# Editing an antibody against arginine decarboxylase

The target is a segment of arginine decarboxylase from Enterobacteriaceae. Its site is mainly helical, with hydrophobic side chains flanked by charged ones.

Target sequence: MIESLIHSGEPLGLEAGSKAELMAVLAHAGMTRSVIVCNGYKDREYIRLALIGEKMGHKVYLVIEKMSEIAIVLDEAERLNVVPRLGVRARLASQGSG

Starting antibody variable domains: VH: EVQLVESGGGLVQPGGSLRLSCATSGYTFSDYNMHWMRQAPGKGLEWVAGILPDTGITSYADSVKGRFTISVDKSKNTLYLQMNSLRAEDTAVYYCARQDFLEDDGAPIGLVVWGQGTLVTVSS VL: DIQMTQSPSSLSASVGDRVTITCRASQDIYDVLNWYQQKPGKAPKLLIYYADNLESGVPSRFSGSGSGTDYTLTISSLQPEDFATYYCQQHLLKPWTFGAGTKVEIK

Numbering runs sequentially along each chain. The site centres on target Met67 to Arg79, with Asp43, Arg44, Lys66 and Asn81 nearby. All structures and outcomes here are computed predictions, and no binding was measured.

## Round 1

The edit is heavy-chain isoleucine 57 to arginine, in CDR-H2, where isoleucine rests against target Glu78 and Arg79. Predicted affinity rises, and the variant becomes the working design. Arg57 lies along target Arg79 and Asn81, while heavy-chain Thr55 gains contact with Arg79. The longer side chain may suit this polar edge.

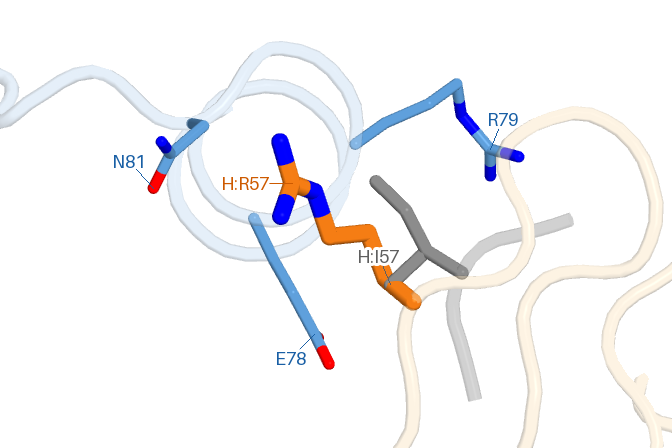
Heavy-chain isoleucine 57 to arginine near target Glu78, Arg79 and Asn81, with the old side chain gray, the new orange and target residues blue. Dashes in these pictures mark polar contacts in a single prediction; the discussion ignores those that don't recur across predictions.

## Round 2

Three edits come together: heavy-chain aspartate 105 to tyrosine, light-chain aspartate 31 to valine and light-chain valine 32 to methionine. Asp105, in CDR-H3, contacts target Asp43, Arg44, Lys66 and Ser68; Asp31 grazes target Met67, and Val32 meets target Ala71. Predicted affinity falls sharply, and the set is dropped. No reliable complex emerges, and this round cannot separate the causes.

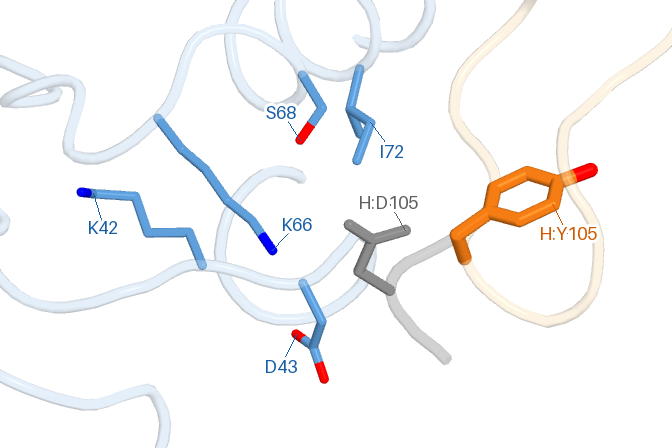
Heavy-chain aspartate 105 to tyrosine near target Asp43, Lys66 and Ser68.

## Round 3

Heavy-chain leucine 52 to phenylalanine changes a CDR-H2 residue touching target Glu78 and Arg79. The edit is predicted to boost binding and is kept. The ring also reaches target Asp75, and heavy-chain Thr55 gains a hydrogen bond to the Arg79 backbone. A broad, flat side chain probably covers this helix surface better.

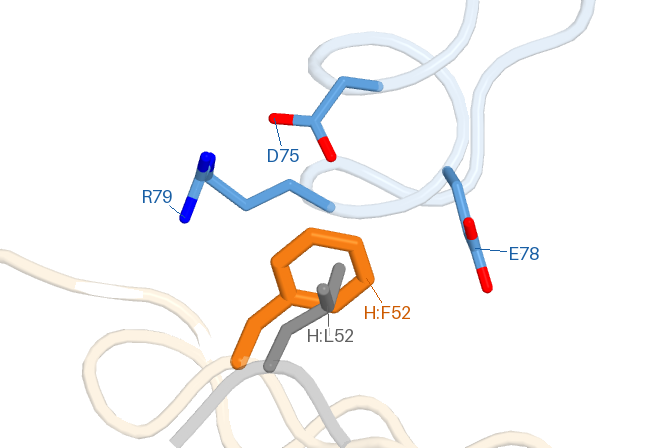
Heavy-chain leucine 52 to phenylalanine beside target Asp75, Glu78 and Arg79.

## Round 4

Heavy-chain proline 108 to alanine alters the CDR-H3 residue seated against target Ala71, Ile72 and Asp75. This is predicted to be very harmful, so proline stays. The model cannot place the variant with confidence. Proline likely supplies both hydrophobic contact and loop rigidity.

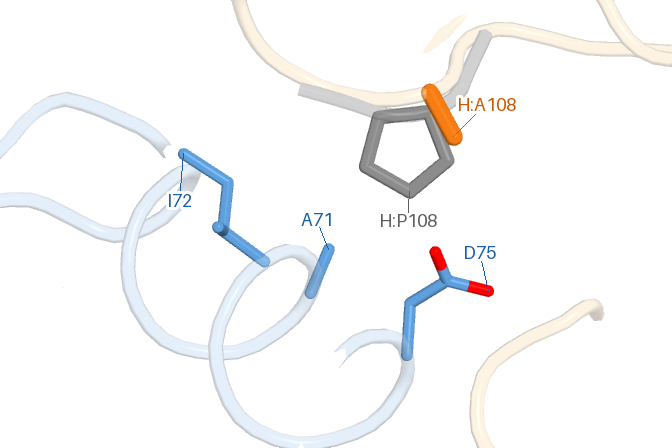
Heavy-chain proline 108 to alanine, overlaid on the earlier pose, with target Ala71, Ile72 and Asp75.

## Round 5

The heavy-chain edits are asparagine 33 to arginine, phenylalanine 101 to glycine and proline 108 to glycine. Asn33, in CDR-H1, hydrogen-bonds to target Asp75 and Arg79; Phe101 leans on target Arg44, and Pro108 on the helix. Predicted affinity decreases steeply, and none is kept. The binding arrangement becomes uncertain. Two glycines may loosen CDR-H3, though losing proline alone could suffice, as round 4 suggests.

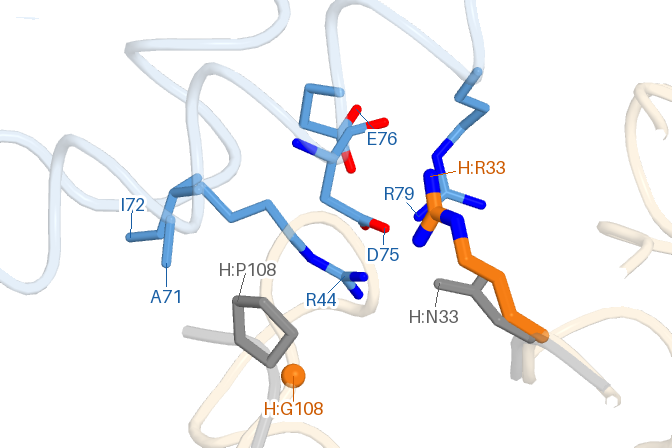
Heavy-chain proline 108 to glycine and asparagine 33 to arginine, overlaid on the earlier pose, near target Ile72, Asp75 and Arg79.

## Round 6

Heavy-chain asparagine 33 to lysine replaces the hydrogen-bond partner of target Asp75 and Arg79. The edit is predicted to be harmless but brings no clear gain, leaving the working design unchanged. Lysine forms salt bridges with target Asp75 and Glu78. These may merely offset the lost hydrogen bonds, including that between heavy-chain Thr55 and target Arg79.

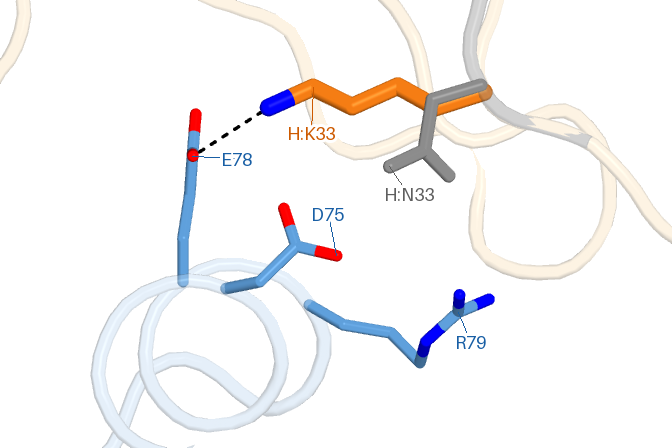
Heavy-chain asparagine 33 to lysine with target Asp75, Glu78 and Arg79.

## Round 7

Heavy-chain aspartate 105 to tyrosine now stands alone. The aspartate forms a salt bridge with target Lys66, hydrogen-bonds to Ser68, pairs backbones with Arg44 and touches Asp43 and Ile72. The edit is predicted to diminish binding greatly and is discarded. No dependable pose results, probably because a bulky neutral ring cannot replace a compact acid here. This edit alone could account for round 2.

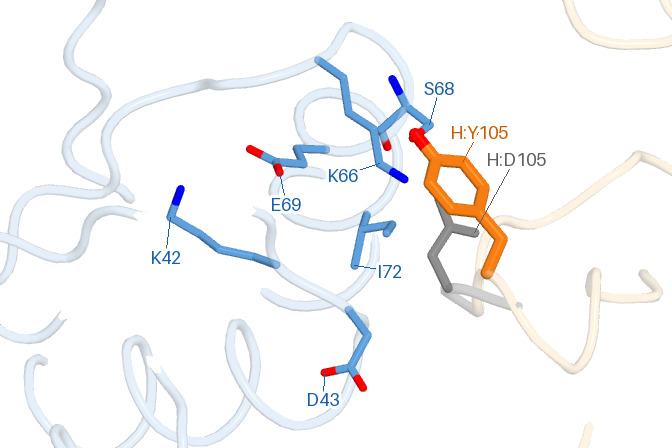
Heavy-chain aspartate 105 to tyrosine, overlaid on the earlier pose, near target Asp43, Lys66, Ser68 and Ile72.

## Round 8

Heavy-chain alanine 107 to proline affects a CDR-H3 contact with target Ile72. Predicted affinity falls a long way, and alanine remains. The antibody has no convincing placement. A second proline beside Pro108 may force an unsuitable loop shape.

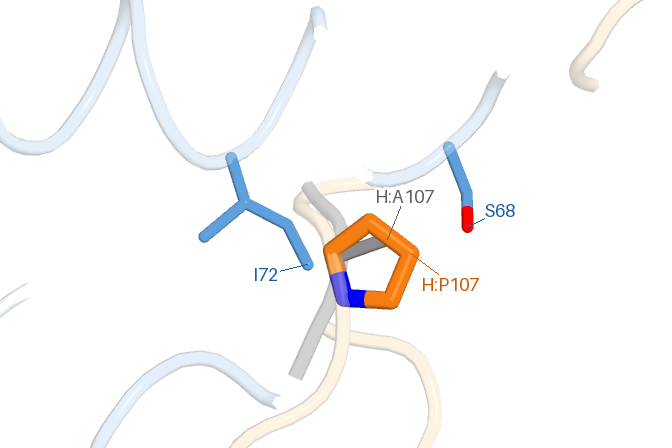
Heavy-chain alanine 107 to proline, overlaid on the earlier pose, with target Ser68 and Ile72.

## Round 9

Heavy-chain phenylalanine 101 to serine removes the ring lying against target Arg44. The change is predicted to be strongly harmful and is not retained. Serine hydrogen-bonds to Arg44, but heavy-chain Phe52 loses contact with target Asp75. A small polar group seems a poor substitute for an aromatic face against arginine.

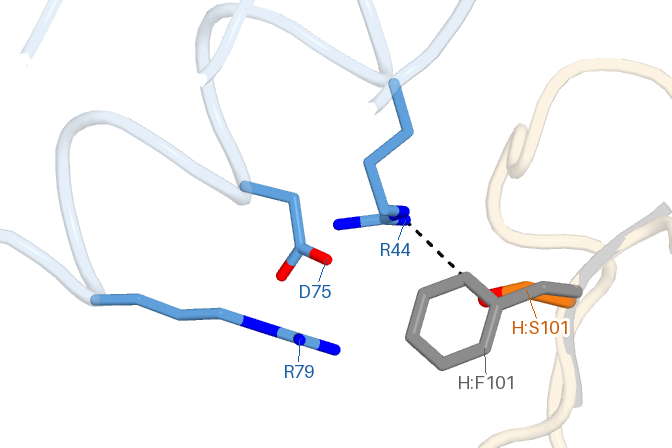
Heavy-chain phenylalanine 101 to serine near target Arg44, Asp75 and Arg79.

## Round 10

Heavy-chain threonine 55 to glycine deletes a CDR-H2 side chain that touches target Arg79 and hydrogen-bonds to its backbone. Predicted affinity is essentially unchanged, and the working design keeps threonine. Glycine makes no lasting target contact, so these interactions appear dispensable.

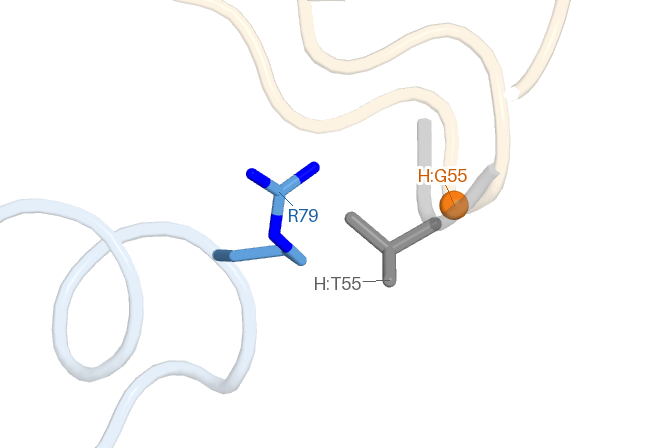
Heavy-chain threonine 55 to glycine beside target Arg79.

## Round 11

This round combines heavy-chain serine 59 to aspartate, heavy-chain phenylalanine 101 to tyrosine and light-chain leucine 92 to glutamine. Ser59 skims target Glu78, Phe101 contacts target Arg44, and Leu92 meets target Leu74. Predicted affinity decreases, and the set is rejected. Tyr101 preserves the packing and hydrogen-bonds to Arg44 and target Arg79, but Asp59 puts negative charge near Glu78 and Gln92 hardly reaches Leu74. Repulsion and lost hydrophobic contact are plausible causes, though neither is isolated.

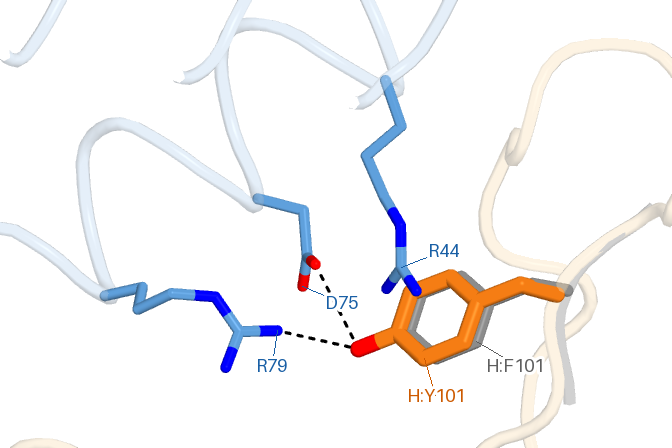
Heavy-chain phenylalanine 101 to tyrosine with target Arg44, Asp75 and Arg79.

## Round 12

The edits are heavy-chain asparagine 33 to serine, heavy-chain aspartate 54 to alanine and light-chain leucine 93 to phenylalanine. Asn33 bonds to target Asp75 and Arg79, Asp54 forms a salt bridge with Arg79, and Leu93 brushes target Leu74. Together they are predicted to diminish binding and are set aside. Phe93 settles against Leu74, but Ser33 and Ala54 lose steady contact with the target. The polar losses may outweigh the added packing.

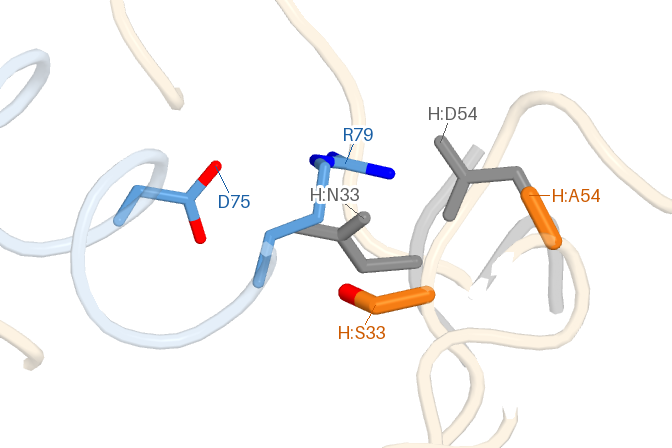
Heavy-chain asparagine 33 to serine and aspartate 54 to alanine near target Asp75 and Arg79.

## Round 13

Heavy-chain asparagine 33 to lysine returns, with light-chain tyrosine 50 to phenylalanine and light-chain histidine 91 to arginine. Asn33 bonds to target Asp75 and Arg79, Tyr50 touches target Ala71, and His91 has no stable target contact. Predicted affinity increases, and all three enter the working design.

Lys33 again bridges to target Asp75 and Glu78, Phe50 contacts target Ser68 and Ala71, and Arg91 only grazes Ala71. Heavy-chain Gln99 gains a hydrogen bond to Asp75, while heavy-chain Asp105 loses its bond to Ser68. Since lysine alone was neutral, the gain probably involves one or both light-chain edits, perhaps together with it.

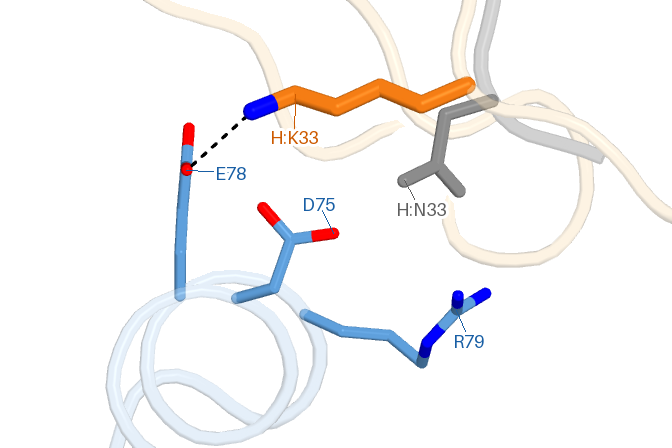
Heavy-chain asparagine 33 to lysine near target Asp75, Glu78 and Arg79.

## Round 14

Heavy-chain phenylalanine 52 to leucine restores the original residue where the ring spans target Asp75, Glu78 and Arg79. Predicted affinity falls substantially, so phenylalanine stays. Leucine reaches only Arg79, and hydrogen bonds from heavy-chain Ser59 to Glu78 and heavy-chain Gln99 to Asp75 disappear. The ring may support neighbouring contacts as well as making its own.

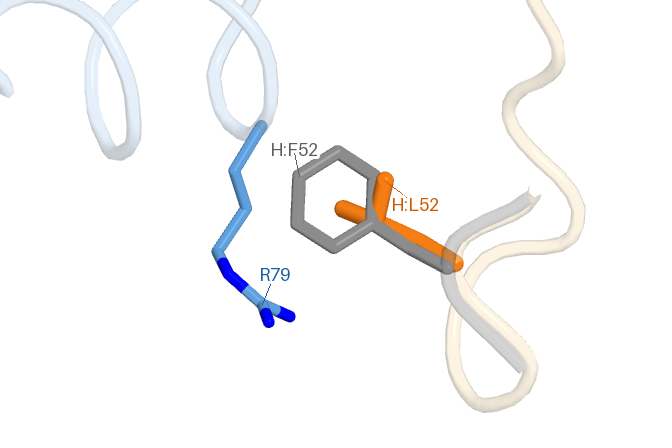
Heavy-chain phenylalanine 52 to leucine beside target Arg79, with the earlier binder overlaid on the new pose.

## Round 15

Heavy-chain phenylalanine 52 to isoleucine accompanies heavy-chain threonine 55 to serine and light-chain aspartate 31 to tyrosine. Phe52 covers target Asp75, Glu78 and Arg79, Thr55 touches Arg79, and Asp31 just reaches target Met67. The combination is predicted to be very harmful and is not adopted. Tyr31 rests on Met67, but Ile52 misses Asp75, Ser55 disengages, and heavy-chain Lys33 sits near the like-charged Arg79. Given rounds 10 and 14, losing the ring is the likeliest cause.

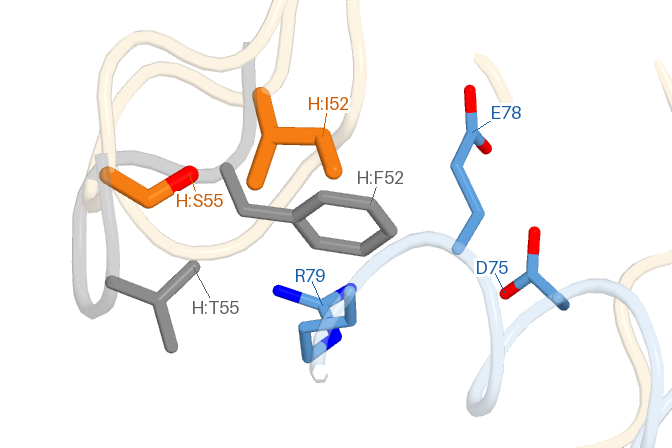
Heavy-chain phenylalanine 52 to isoleucine and threonine 55 to serine with target Asp75, Glu78 and Arg79.

## Round 16

The edits are heavy-chain threonine 55 to lysine, heavy-chain aspartate 105 to tyrosine and light-chain tyrosine 30 to histidine. Thr55 contacts target Arg79; Asp105 engages target Asp43, Arg44 and Lys66; Tyr30 lies on target Met67 and Ile70. Predicted affinity decreases markedly, and the working design stands. No trustworthy complex forms, as with every Tyr105 variant, so the other two edits cannot be judged.

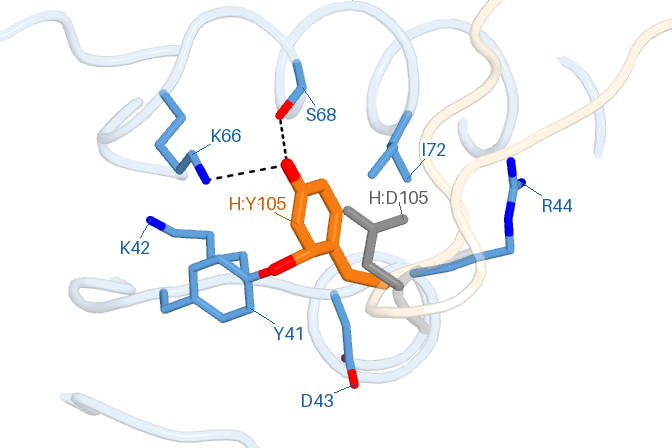
Heavy-chain aspartate 105 to tyrosine near target Asp43, Arg44 and Lys66.

## What the predictions favor

The best design is that of round 13, carrying heavy-chain Lys33, Phe52 and Arg57 and light-chain Phe50 and Arg91. Its predicted affinity is far above the start, and its modelled interface is moderately confident.

Final sequences: VH: EVQLVESGGGLVQPGGSLRLSCATSGYTFSDYKMHWMRQAPGKGLEWVAGIFPDTGRTSYADSVKGRFTISVDKSKNTLYLQMNSLRAEDTAVYYCARQDFLEDDGAPIGLVVWGQGTLVTVSS VL: DIQMTQSPSSLSASVGDRVTITCRASQDIYDVLNWYQQKPGKAPKLLIYFADNLESGVPSRFSGSGSGTDYTLTISSLQPEDFATYYCQQRLLKPWTFGAGTKVEIK

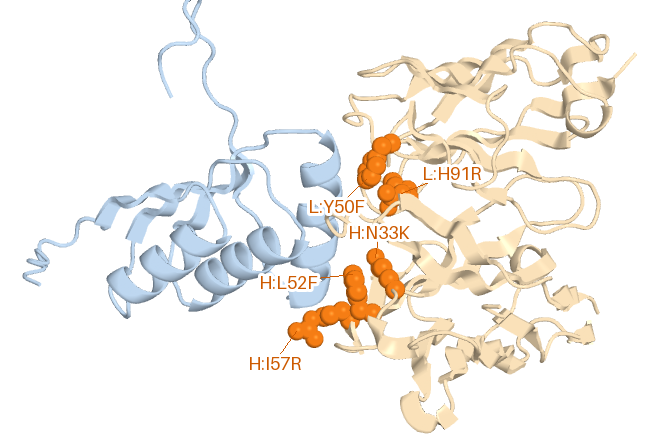
The final complex, with the target pale blue, the binder pale orange and side chains that differ from the start as orange spheres.

In the heavy chain, the predictions favor aromatic rings at 52, across target Asp75, Glu78 and Arg79, and at 101, against target Arg44. They favor a compact acid at 105 for target Lys66, Ala107 and Pro108 against target Ile72, and arginine at 57 toward target Asn81. Position 33 accepts asparagine or lysine, while 55 can do without a side chain.

Less directly tested are the salt bridges from heavy-chain Asp54 to target Arg79 and light-chain Lys94 to target Glu78, and the hydrophobic cover that light-chain Tyr30, Phe50 and Leu92 give target Met67, Ile70, Ala71 and Leu74.

The heavy-chain changes to avoid are aliphatic residues at 52, small residues at 101, tyrosine at 105, proline at 107, loss of proline at 108 and, more tentatively, an acid at 59 beside target Glu78.